# Binder design against a Leminorella grimontii protein

The target was the nucleotide modification associated domain-containing protein from Leminorella grimontii.

Target sequence: MSLASYDQPDLQPFSFPAGWYIRSNRFTTLNPEALGPSDWEKPLFLFEDIAQFEFLTNGDRWTIDVGYYPEDSPEGAFGCYLIKNVDWQEPEDEFRSRSQPEAAKKIQLWIDRISGEK

Starting binder sequence: SKIVKISVIILIKTPNGIETKIIDLEVDEDVYESPEETTKEIEVDGVKLTAIIVNGLVSFKVFKGDSLSVAARIN

Here is the predicted structure of the unmutated complex.
Amino acid sequence: MSLASYDQPDLQPFSFPAGWYIRSNRFTTLNPEALGPSDWEKPLFLFEDIAQFEFLTNGDRWTIDVGYYPEDSPEGAFGCYLIKNVDWQEPEDEFRSRSQPEAAKKIQLWIDRISGEK
Amino acid sequence: SKIVKISVIILIKTPNGIETKIIDLEVDEDVYESPEETTKEIEVDGVKLTAIIVNGLVSFKVFKGDSLSVAARIN
């Protein structure tokens, strides 16, 4: 794997039904598990504030929050949080993985579940 | 006055797979940084989005269709 393939990462495909708010989105296909030691010597833009998605249904405000902790660190991992009604103290669910495909799969499962709760 | 250029990157599912569409928006800097919302409607290939521009941030609401992802890049 070369640094060139990660200097131009594509946006991760998700399925967002009508009603979703995308507050911010820098969630790409970059997979920390696929990186070698030299890849970490350049900025990878694995921020703590990668993506925030929101959906309002049945009087509830759902937030999906995605970050990478610690930022741009080979020791880090994606931290994904499912928040109901701004209760950051008690997330409804949380998921941590260094695997971008696993994080993306979990996020899409949350999108699908929340979208179905009309 | 200075113009802020915003590239809206939209991933859409087509019969040939996932395609990337890029829609360019231009707004005055004072509109971009304003505490009052400015909205721009975007429609491409059956997907309808509202871009919401406020306080130097761009967010999106999916109005119609299934967007496979959307992001903004400030140029």

Every structure and effect on binding below is a computational prediction, plausible perhaps, but never measured.

## Candidate 1: L11A/S69P

It seemed that L11A/S69P left predicted affinity far lower than in the starting design. Binder Leu11 had rested against target Leu11 and Pro13, while binder Ser69 had hydrogen-bonded to target Asn25 and the Gln12 backbone. The variant could not be placed reliably. Alanine offers less hydrophobic surface, and proline lacks a hydroxyl and disrupts strands, so either change could have been responsible. Neither was kept.

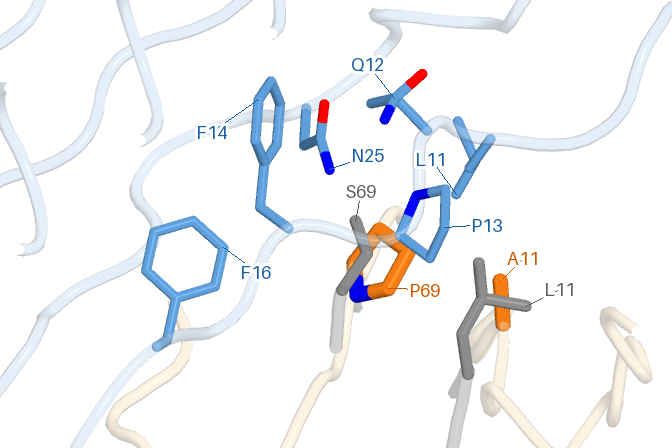
L11A/S69P near target Leu11, Gln12, Pro13 and Asn25, with old side chains in gray, new ones in orange and target residues in blue. Here and below, any dashes link polar atoms that lie close in one sampled model; some don't hold up in repeat predictions, and the text doesn't count them.

## Candidate 2: K61Y

Introducing K61Y into the binder increased its predicted affinity. In strand 5, Lys61 had lain against target Tyr21 and hydrogen-bonded to it. Tyrosine gave up that bond but touched both Tyr21 and Gly19, suggesting that a broad ring suited the surface beside a glycine. Binder Leu68 also traded contact with target Ser15 for Pro13. This became the working design.

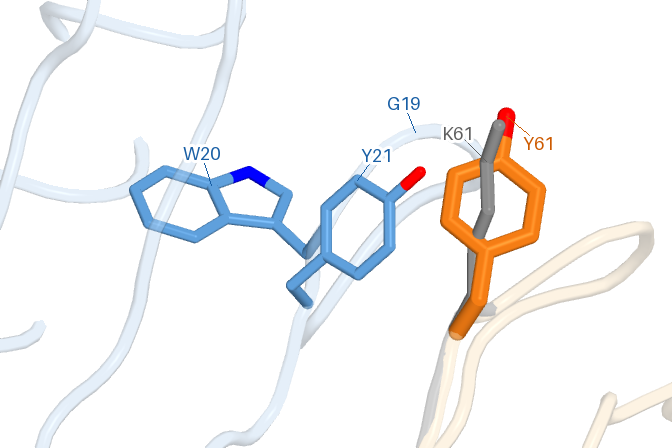
K61Y beside target Gly19, Trp20 and Tyr21.

## Candidate 3: L68K

The L68K variant's modelled grip was far looser than before. In binder strand 6, Leu68 had nestled against target Pro13 and Phe14 and paired with the Phe14 backbone. With lysine, no dependable binding arrangement emerged, probably because a charge suited this nonpolar patch poorly. Leu68 stayed.

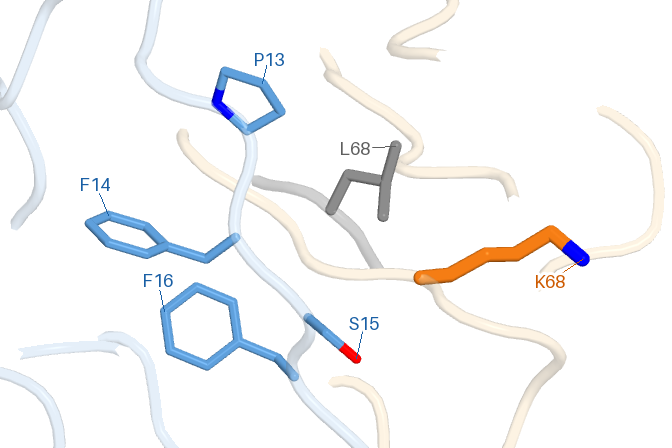
L68K laid onto the earlier design's pose, near target Pro13, Phe14, Ser15 and Phe16.

## Candidate 4: I52S

The I52S variant was assessed, and the computed verdict was detrimental. Ile52, in binder strand 4, had leaned on target Tyr21, whereas serine made no consistent target contact. The small polar side chain presumably left the ring less covered. The change was dropped.

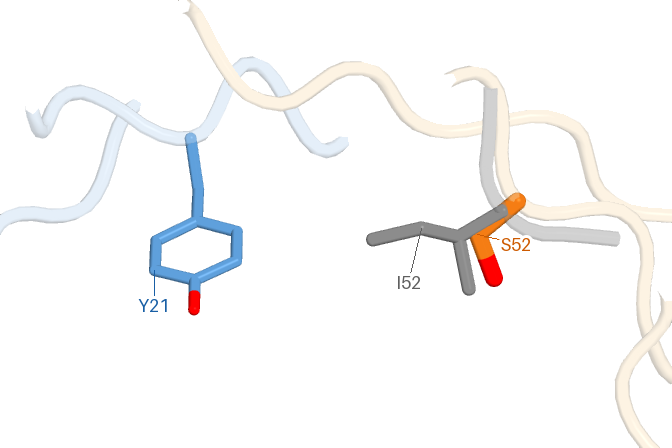
I52S beside target Tyr21.

## Candidate 5: L68P

If L68P were made, the prediction ran, binding would be severely compromised. Binder Leu68's contacts with target Pro13 and Phe14 gave way to a complex with no reliable geometry. Proline is nonpolar, but it lacks an amide hydrogen and restricts the backbone, so it probably disturbed strand pairing with Phe14. The working design kept leucine.

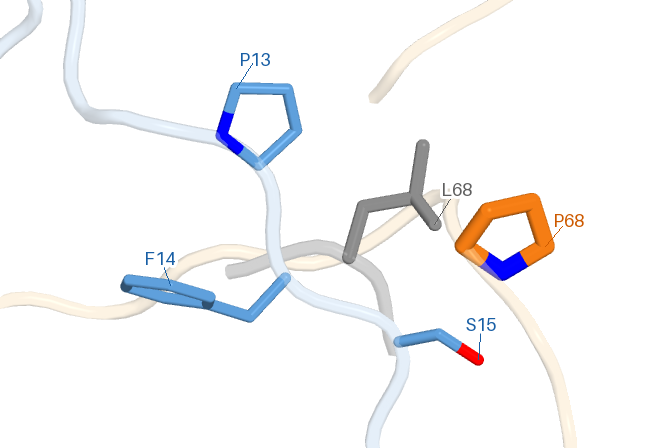
L68P near target Pro13, Phe14 and Ser15.

## Candidate 6: Y61I

Y61I appeared to leave predicted affinity lower. Isoleucine still met target Tyr21 but no longer reached Gly19. Binder Ile52 also lost Tyr21, while binder Ser59 picked up contact and a hydrogen bond with it. Those gains apparently did not compensate, suggesting that tyrosine's breadth mattered more than hydrophobicity alone. Tyr61 was retained.

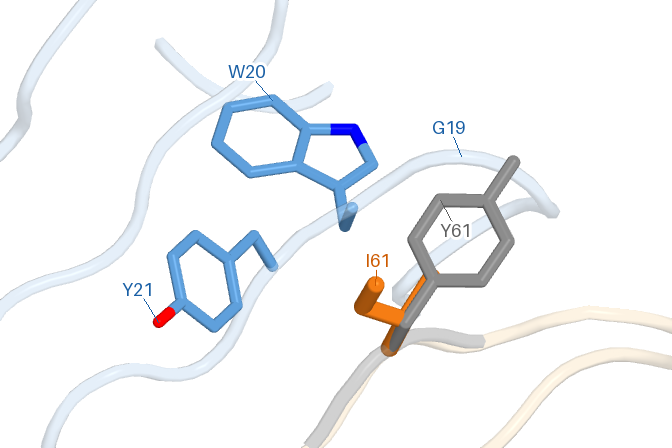
Y61I beside target Gly19, Trp20 and Tyr21.

## Candidate 7: F63E

Introducing F63E raised the binder's computed affinity. This strand 5 position only grazed target Ala18, whether it held phenylalanine or glutamate, so the contacts did not explain the gain. Glu63 joined Tyr61 in the working design.

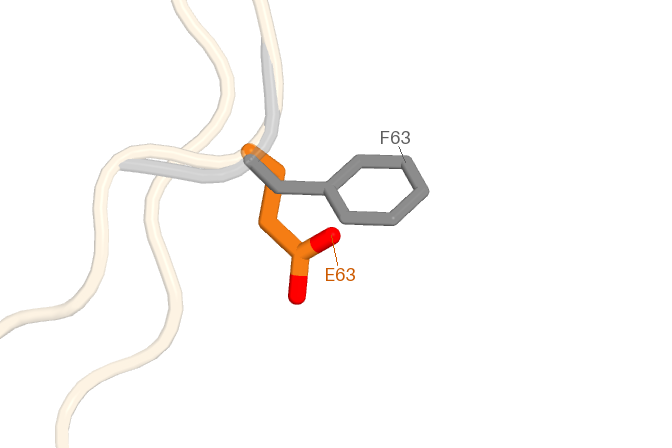
F63E, with no target residue close enough to be drawn.

## Candidate 8: E63V

The E63V variant's predicted grip was about as tight as before. Valine, like glutamate, only brushed target Ala18. That an uncharged residue served equally well argued against the negative charge being the source of the previous gain. Glu63 stayed.

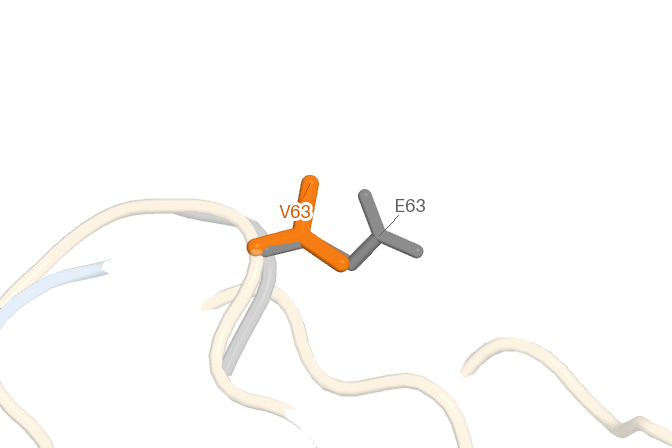
E63V, with no target residue near enough to show.

## Candidate 9: P15E/S67V

The computed verdict on P15E/S67V was beneficial. Both positions lay in binder loops, and position 15 had no lasting target contact before or after. Val67 preserved serine's backbone hydrogen bond with target Phe16 and added packing against that residue. Next to it, binder Asp66 gained a hydrogen bond to target Ser15 and contacts with Phe16 and Pro17.

A better-seated loop was a plausible explanation, but neither change was tried alone, so neither could take the credit. Both were carried forward.

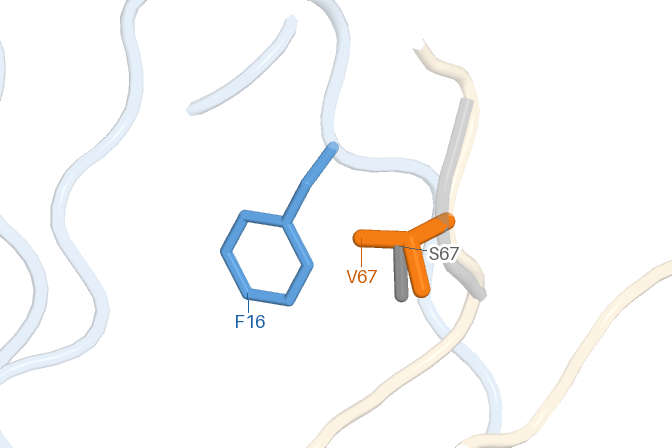
S67V beside target Phe16.

## Candidate 10: V67I

Were V67I made, binding was expected to be essentially untouched. Isoleucine kept both the backbone bond and the packing with target Phe16, and its extra carbon found no new partner. The working design kept Val67.

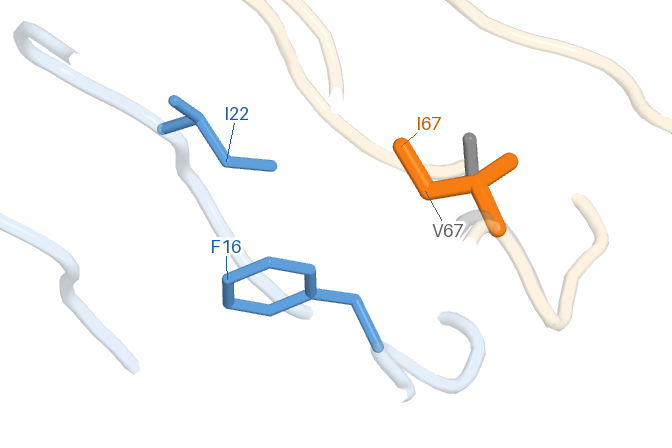
V67I near target Phe16 and Ile22.

## Candidate 11: L11D/F60D

L11D/F60D seemed to leave modelled affinity far lower. In binder strand 1, Leu11 had covered target Leu11 and Pro13, and in strand 5, Phe60 had paired with the backbone of target Ile22. The variant had no trustworthy placement. A carboxylate against the nonpolar patch was probably costly, and aspartate could also have destabilized either strand. The two effects could not be separated, and both changes were discarded.

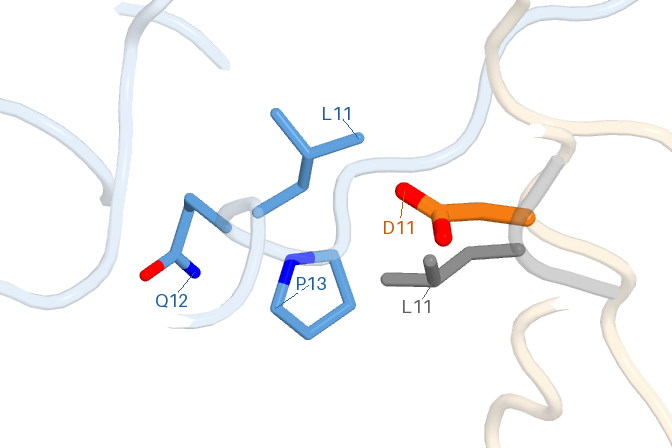
L11D laid onto the earlier design's pose, near target Leu11, Gln12 and Pro13.

## Candidate 12: F60L

Introducing F60L left predicted affinity about unchanged. The backbone hydrogen bond with target Ile22 survived, suggesting that the position did not need an aromatic ring. Binder Arg73 gained a hydrogen bond to the target Asn25 backbone but also approached the like charge of target Arg26, effects that may have cancelled. Phe60 was kept.

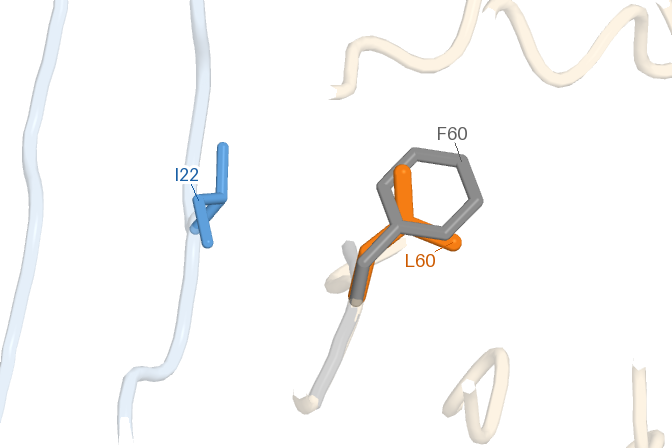
F60L beside target Ile22.

## Candidate 13: V67M

The V67M variant's computed grip was neither clearly tighter nor looser. Methionine maintained the interactions with target Phe16 and also reached Ile22. Meanwhile binder Asp66 exchanged its packing against target Phe16 and Pro17 for packing against Ser15 and a hydrogen bond to the Phe16 backbone. The trade looked roughly even, and Val67 remained.

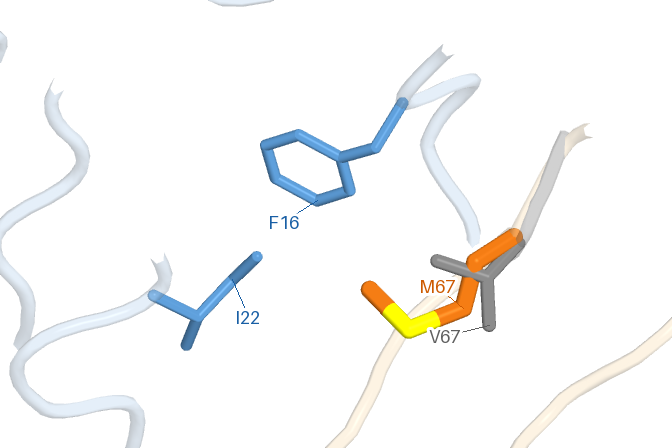
V67M near target Phe16 and Ile22.

## Candidate 14: V67K/L68R

V67K/L68R was assessed, and the predicted verdict was strongly detrimental. Binder Val67 and Leu68 had covered target Pro13, Phe14 and Phe16, and with positive charges in their place the binder found no convincing position. As with L68K, charge on this hydrophobic stretch was the likely problem, though each change's share was unknown. Neither was adopted.

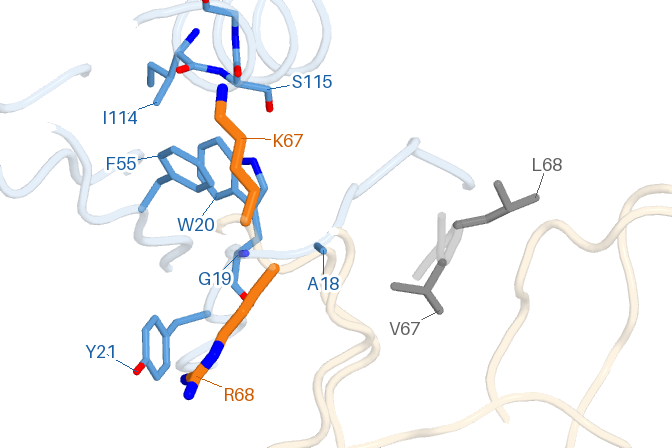
V67K/L68R laid onto the earlier design's pose, with target residues including Ala18, Gly19, Trp20, Tyr21 and Phe55.

## Candidate 15: L11F/L68M

If L11F/L68M were made, modelled binding would probably be compromised. Binder Phe11 still touched target Leu11 but lost Pro13. Binder Met68 kept target Pro13 and the backbone bond with Phe14, but no longer lay against Phe14. Binder Ile9, Val62 and Asp66 also lost packing against target Leu11, Trp20 and Phe16, respectively.

New interactions, including hydrogen bonds from binder Gly65 and Asp66 to the target backbone at Ala18 and Phe16, apparently fell short. Both replacements were hydrophobic, so shape seemed to matter at one or both positions. The leucines stayed.

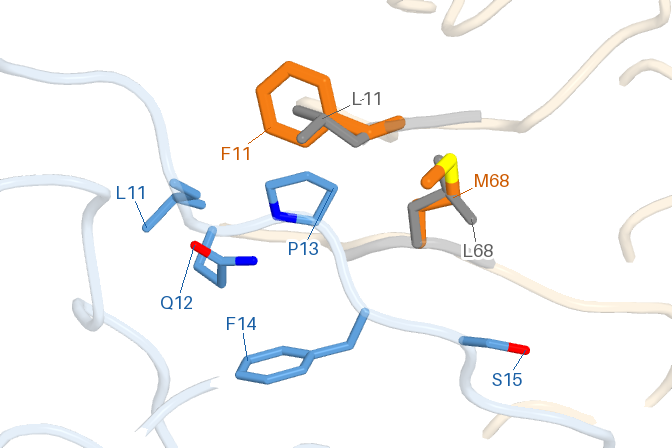
L11F/L68M along target Leu11, Gln12, Pro13, Phe14 and Ser15.

## Candidate 16: V70T

It seemed that V70T left predicted affinity about where it was. In binder strand 6, threonine preserved the contact with target Ile22 and the backbone hydrogen bond to Asn25, probably because it shares valine's branched shape. The nearby binder loop lost packing against target Phe16 and Pro17, while gaining contact with Ser15 and hydrogen bonds to the Ala18 and Phe16 backbones. Val70 was retained.

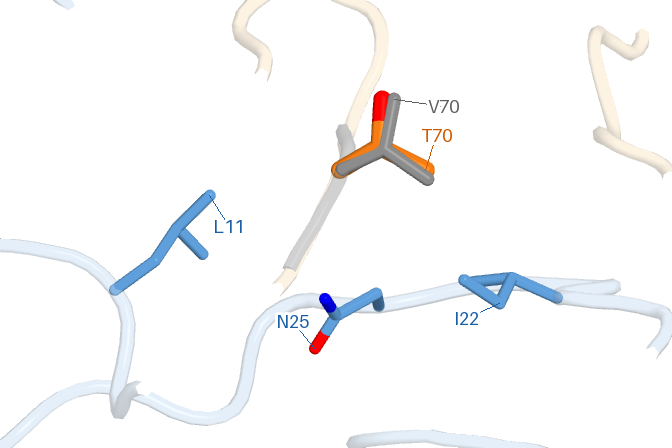
V70T near target Leu11, Ile22 and Asn25.

## The final design

The best design was candidate 9, which carried P15E/K61Y/F63E/S67V and was predicted to bind far better than the start.

Final sequence: SKIVKISVIILIKTENGIETKIIDLEVDEDVYESPEETTKEIEVDGVKLTAIIVNGLVSFYVEKGDVLSVAARIN

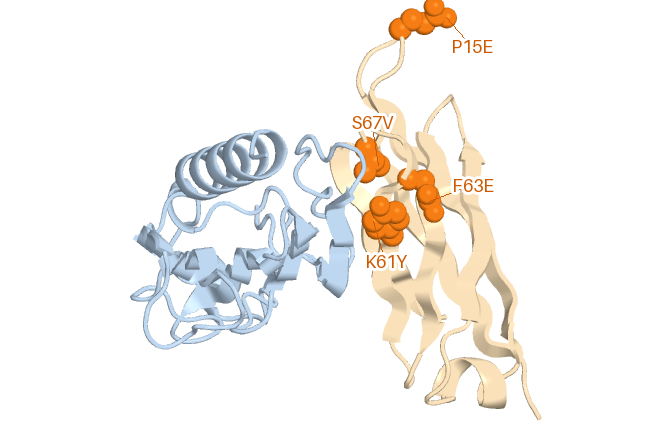
The final complex, with the target in pale blue, the binder in pale orange and the side chains that differ from the start as orange spheres.

## What this target wants from a binder

The predictions favored a binder that followed the target's backbone from Phe14 to Ile22, pairing with it through binder positions 60, 62, 67 and 68, and covered the neighboring nonpolar side chains. Leucines at binder positions 11 and 68 fared best against target Leu11, Pro13 and Phe14, although position 11 was never changed alone. Around target Tyr21, the preference was for a broad aromatic side chain at binder position 61, supported by hydrophobic Ile52.

At binder position 67, valine, isoleucine and methionine served about equally against target Phe16. The binder also tolerated leucine at 60 and threonine at 70. At 63, glutamate was favored over phenylalanine and valine did about as well, for no reason evident in the contacts.

The predictions argued most strongly against lysine or proline at binder position 68, and against paired changes that put charge or proline into the main contact regions. They also disfavored shrinking the side chains around target Tyr21, and new hydrogen bonds did not reliably make up for lost hydrophobic fit.